# Nanobody variants against an SRPBCC domain-containing protein from Geomonas

An aspartate in a loop, salt-bridged to arginines of the starting nanobody, marks this site on the target, an SRPBCC domain-containing protein from Geomonas. All structures and binding outcomes here are predictions from a modelled interface, not measurements.

Target sequence: MKMKPVTLETPLQTSFDRVAPLLADFSLYSQWNPVFPRVTPLGDDGRHDLVVHLPGMEIFHVTASLVTAEPGHVFWKSRLFFSGLLAWTFSCRIVTQASDRLLFQQRSEFTGLLAPLFCLALNRPAVSGLEELSRAVRRWGEKGNVRCLKC

Starting nanobody (125 residues): QVQLQESGGGLVQPGGSLRLSCAASGFTSTPAIMGWFRQAPGKEREFVAASRWSSGRTNYADSVKGRFTISTDNAKNTVYLQMNSLNSGDTAVYYCAAAGAVPPSVSSGRNYLYWGQGTQVTVSS

That aspartate is target D44, and its partners are R52 and R57 in the binder's CDR2. CDR3 covers target P21, A24, D25, F26, E70 and P71. Each mutant is made from and compared with the parent sequence, the best design up to that point, and its changes are dropped unless it becomes the new parent.

1. A101S and R110H alter CDR3, where A101 rests against target F26 and R110 forms a salt bridge with target E70. The mutant is predicted to bind far worse. The model cannot place it reliably on the target. A hydroxyl beside the aromatic ring or the loss of a full positive charge could be responsible.

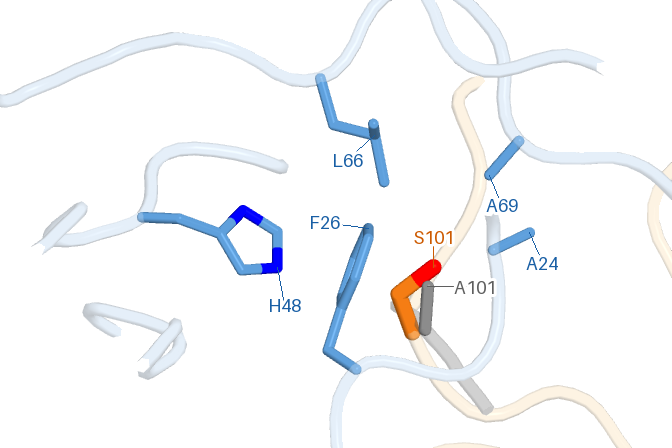
Binder change A101S is shown near target A24, F26 and L66, with the old side chain gray, the new one orange and target residues blue. Only one of the repeated predictions is pictured each time, with dashes for its possible hydrogen bonds; the text goes by what most predictions agree on, which may be fewer bonds.

2. S29Q lengthens a CDR1 residue that grazes target S27, while Y114D replaces a CDR3 tyrosine that lies against target P21 and hydrogen-bonds to D25. By the model, binding is far less likely. No dependable binding geometry emerges. An aspartate facing target D25 may be repelled, although S29Q could also contribute.

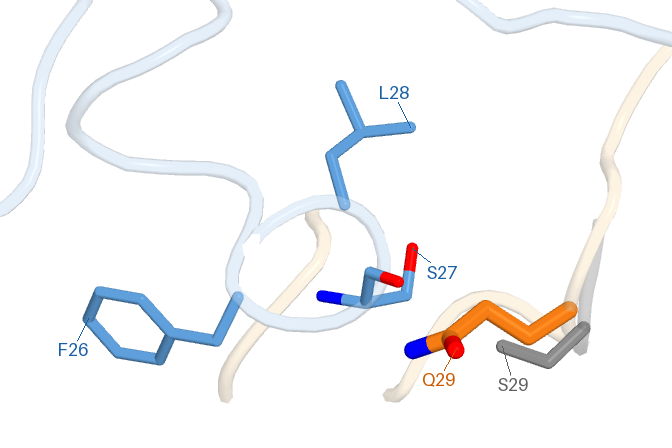
S29Q is laid onto the parent's pose beside target F26, S27 and L28.

3. G100M and V102H enlarge two CDR3 residues. G100 only brushes target A24, D25 and F26, as V102 does target D44, H48 and L66. This mutant is predicted to bind better and becomes the parent sequence. M100 packs against target D25 and makes a backbone-to-backbone hydrogen bond with F26, while H102 meets target P41. Binder T28 and S29 gain hydrogen bonds to target S27 and binder P104 settles on target D45, though Y114 leaves target P21. The larger side chains may together seat the loop more snugly.

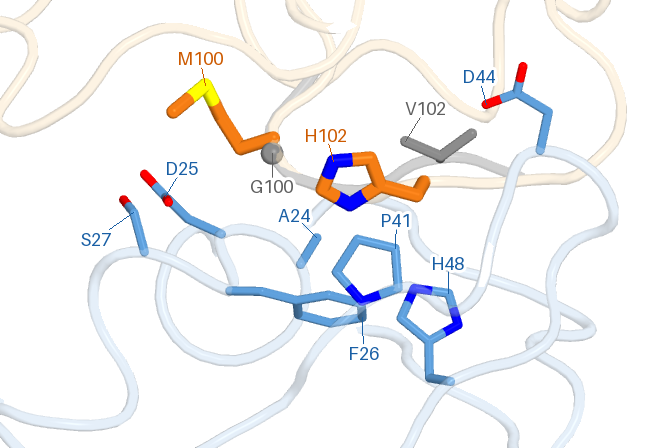
G100M and V102H appear with target D25, F26, P41 and H48.

4. P104E puts an acid in place of the CDR3 proline lying against target D45 and G46. Predicted binding is far worse. E104 packs against and hydrogen-bonds to target S65 and pairs its backbone with that of L66, and binder N111 bonds to the backbone of target A69. However, M100 loses its backbone bond to target F26, and binder R110 approaches the like-charged target R93. The new bonds apparently cannot make up for a proline that may hold the loop in shape.

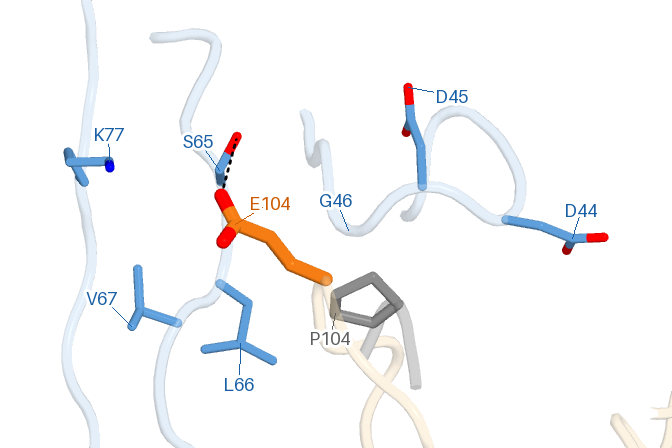
P104E is shown with target D45, G46, S65 and L66.

5. A101Y swaps the small CDR3 side chain against target F26 for a large aromatic one. The model makes this mutant far less likely to bind. It finds no convincing placement, which suggests that the space beside F26 cannot accommodate a ring.

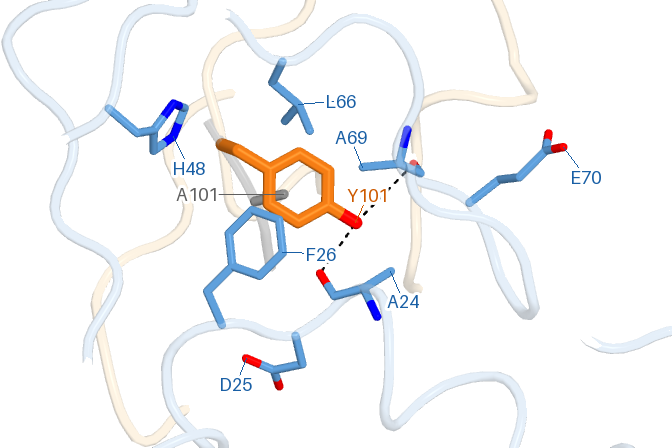
A101Y is drawn among target F26, H48, L66 and A69.

6. N111I introduces a branched hydrocarbon at a CDR3 position in marginal contact with target A69. Binding is predicted to improve, and the change joins the parent sequence. I111 still only skims A69, but binder P103 now packs against target L66, while R52 loses its salt bridge to target D44. The contacts of I111 do not explain the gain, which may come indirectly through loop shape.

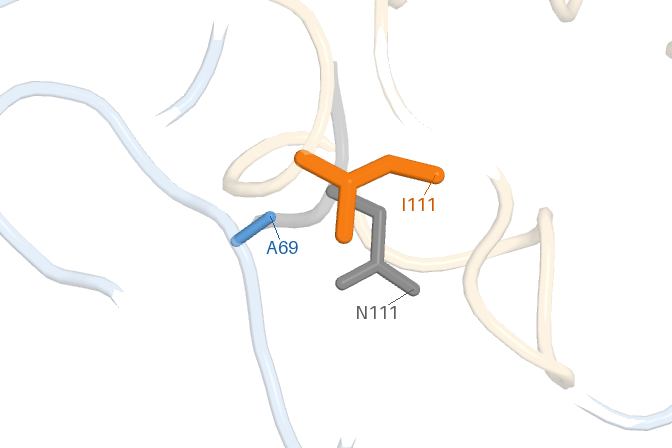
N111I is shown next to target A69.

7. M100L and H102Y revisit CDR3, where M100 contacts target D25 and the F26 backbone, and H102 leans on target P41. The pair is predicted to bind far worse. No reliable complex is modelled. Leucine's branching or tyrosine's bulk may fit poorly, but the two effects cannot be separated.

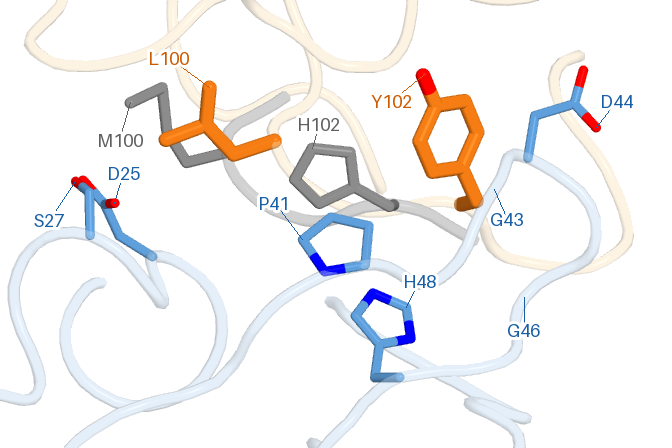
M100L and H102Y appear with target D25, S27, P41 and H48.

8. R52G removes a CDR2 side chain that lies against target D44, and L113I reshapes a CDR3 residue nestled among target A24, D25 and P71. This mutant is far less likely to bind, by the model. I113 keeps the same partners, whereas G52 makes no lasting contact. Binder S55 loses its hydrogen bond to target D44, M100 its backbone bond to target F26, and P103 its packing with target L66. This pattern points toward the missing arginine without isolating it.

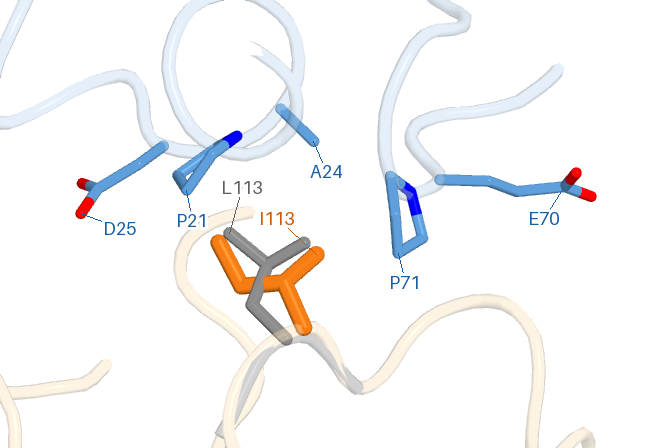
L113I is drawn with target A24, D25 and P71.

9. R57H changes a CDR2 arginine that at this stage only grazes target D44, and R110K changes the CDR3 arginine resting on target E70. Predicted binding is about the same, so the parent sequence stays. H57 remains at the fringe of D44, and K110 still lies against E70. Lysine probably serves because it is also long and positive.

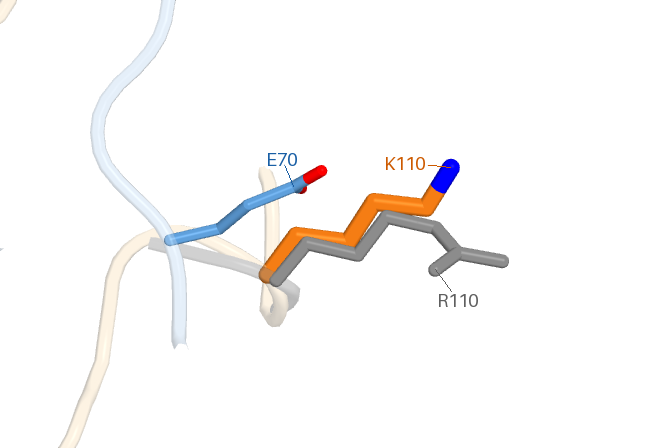
R110K is shown beside target E70.

10. P104T and R110I replace the CDR3 residues that contact target D45 and G46, and target E70, respectively. The model predicts far worse binding. It settles on no clear arrangement of the two proteins. Loss of proline's rigidity, loss of the charge facing E70, or both could account for this.

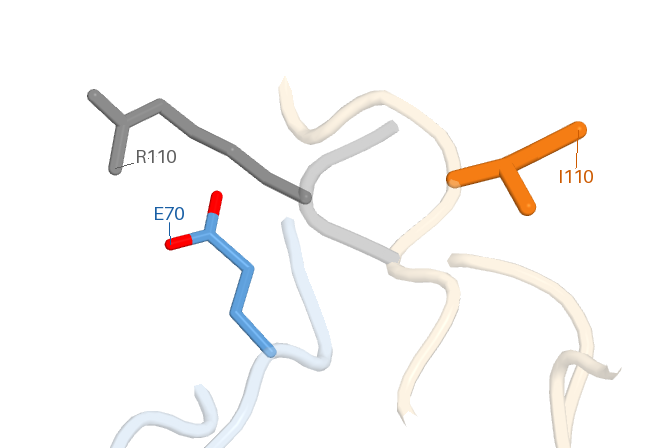
R110I is laid onto the parent's pose near target E70.

11. H102K puts a flexible cation where the CDR3 histidine meets target P41. Binding becomes far less likely in the model. K102 keeps the P41 contact and adds a salt bridge to target D44, but the backbone bond between M100 and target F26 disappears. Reaching for the acid may pull CDR3 out of position.

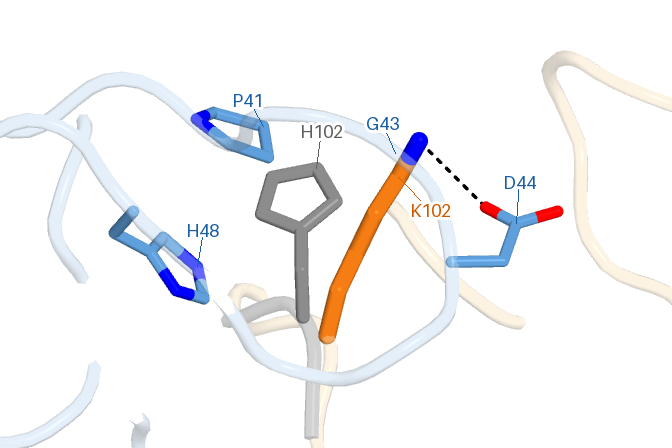
H102K appears with target P41, G43, D44 and H48.

12. Y112L removes a CDR3 aromatic ring that lightly touches target P71. The mutant is predicted to bind worse. The nanobody adopts a different pose, with L112 just reaching target F81. The tyrosine's slight contact does not explain this, so it may instead support the loop's conformation.

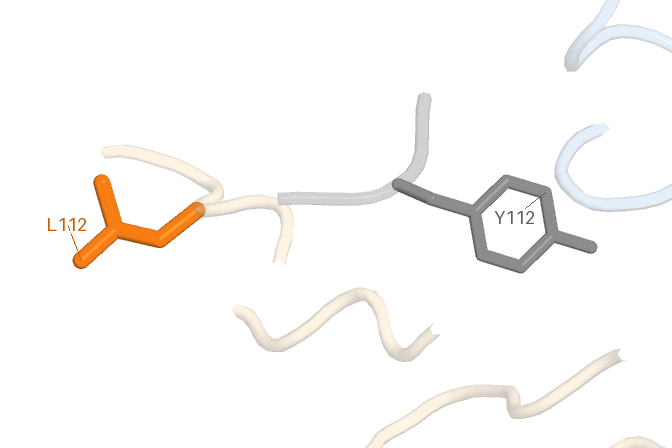
Y112L is shown with the parent binder laid onto the mutant's pose.

13. S54R in CDR2 and G109S in CDR3 change residues with no consistent target contact. The mutant is predicted to bind better, and both changes enter the parent sequence. R54 skims target P41, L42 and G43, while S109 stays off the target. Elsewhere, binder framework residue V2 and CDR3 residue Y114 now pack against target R147, and binder T28 hydrogen-bonds to it. A small shift in seating may underlie the gain, which cannot be assigned to either change.

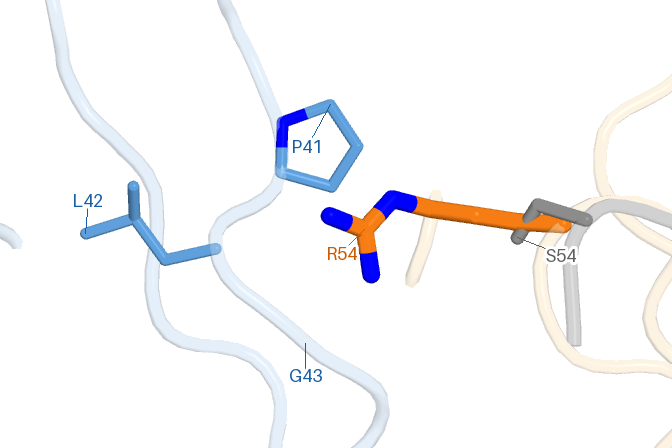
S54R is drawn near target P41, L42 and G43.

14. R52G is paired with I111V. Binder R52 lies against target D44 and hydrogen-bonds to its backbone, while I111 brushes target A69. The prediction is for far worse binding. V111 keeps its light contact, but G52 no longer holds the target. Binder V2 and T28 release target R147, and M100 loses its bond to target F26. Since mutant 8 shares R52G, that change is the likelier cause.

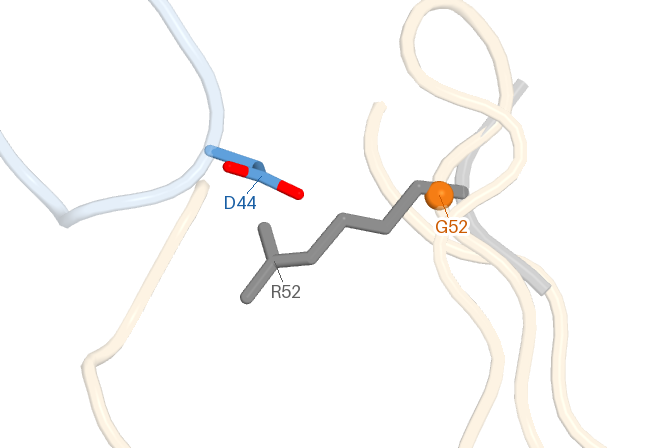
R52G is shown beside target D44.

15. P104W and Y114E alter CDR3, where P104 sits against target D45 and G46, and Y114 hydrogen-bonds to target D25 while contacting R147 and L149. By the model, this mutant is far less likely to bind. Its position on the target is unresolved. Tryptophan may crowd the target loop, and glutamate may be repelled by D25.

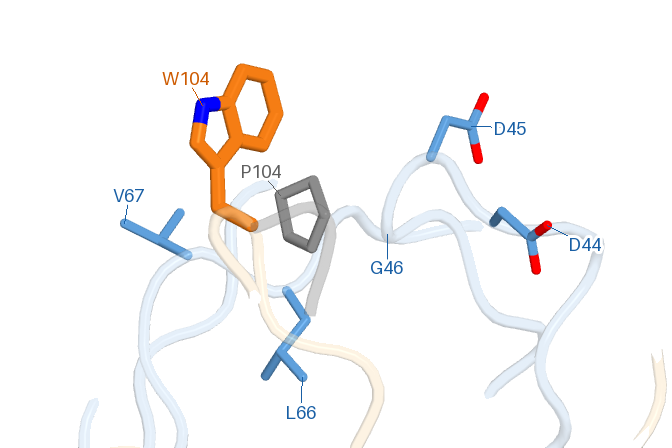
P104W is laid onto the parent's pose near target D45, G46 and L66.

16. Y114A alone trims the tyrosine that spans target D25, R147 and L149. The mutant is predicted to bind worse. A114 has no stable partner, and binder V2 and T28 lose target R147, although S29 gains a hydrogen bond to target S27. The ring and its hydroxyl probably help organize this edge of the interface.

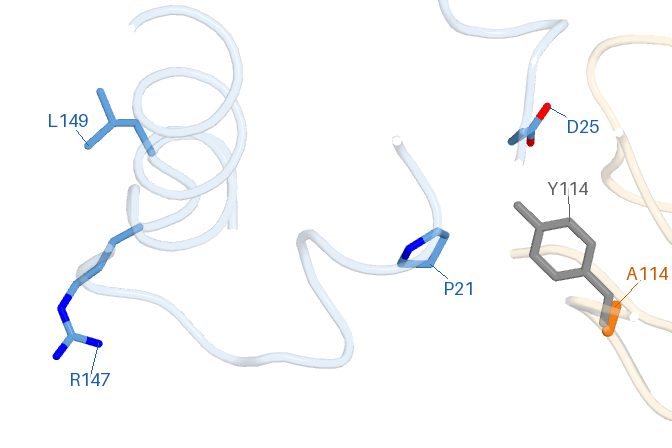
Y114A appears with target P21, D25, R147 and L149.

The best design is mutant 13, which carries S54R, G100M, V102H, G109S and N111I. It is predicted to bind far better than the starting nanobody, and its interface is modelled with confidence.

Final sequence: QVQLQESGGGLVQPGGSLRLSCAASGFTSTPAIMGWFRQAPGKEREFVAASRWRSGRTNYADSVKGRFTISTDNAKNTVYLQMNSLNSGDTAVYYCAAAMAHPPSVSSSRIYLYWGQGTQVTVSS

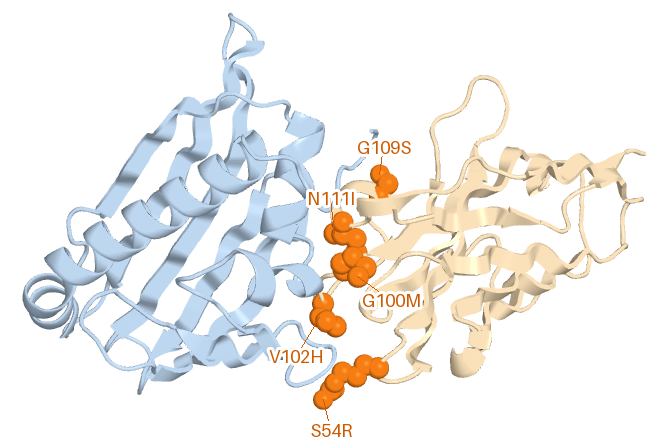
The final complex has the target in pale blue and the binder in pale orange, with side chains that differ from the start as orange spheres.

The predictions favor a binder whose CDR2 surrounds target D44 with positive and hydrogen-bonding side chains. In the final model, R52 engages the aspartate's backbone, S55 donates a hydrogen bond and R57 forms a salt bridge. R52 appears the more important arginine, since histidine is tolerated at 57, at least alongside R110K.

In CDR3, the predictions favor methionine at 100 with histidine at 102, facing target D25 and P41, and a small alanine at 101 against target F26. Prolines at 103 and 104 cover target L66, D45 and G46. Position 110 suits a long cation facing target E70, and isoleucine is preferred to asparagine at 111. Binder L113 provides nonpolar packing against target A24 and P71, and tyrosine at 114 links target D25 with R147 and L149.

The model disfavors bulk at 101, lysine at 102, an acid at 104, leucine at 112 and alanine at 114. Paired changes also suggest avoiding glycine at 52, other replacements for P104, and acids at 114. Above all, the predictions favor keeping the backbone bond between binder M100 and target F26: every modelled complex that loses it is predicted to bind far worse, even when it gains new hydrogen bonds or a salt bridge.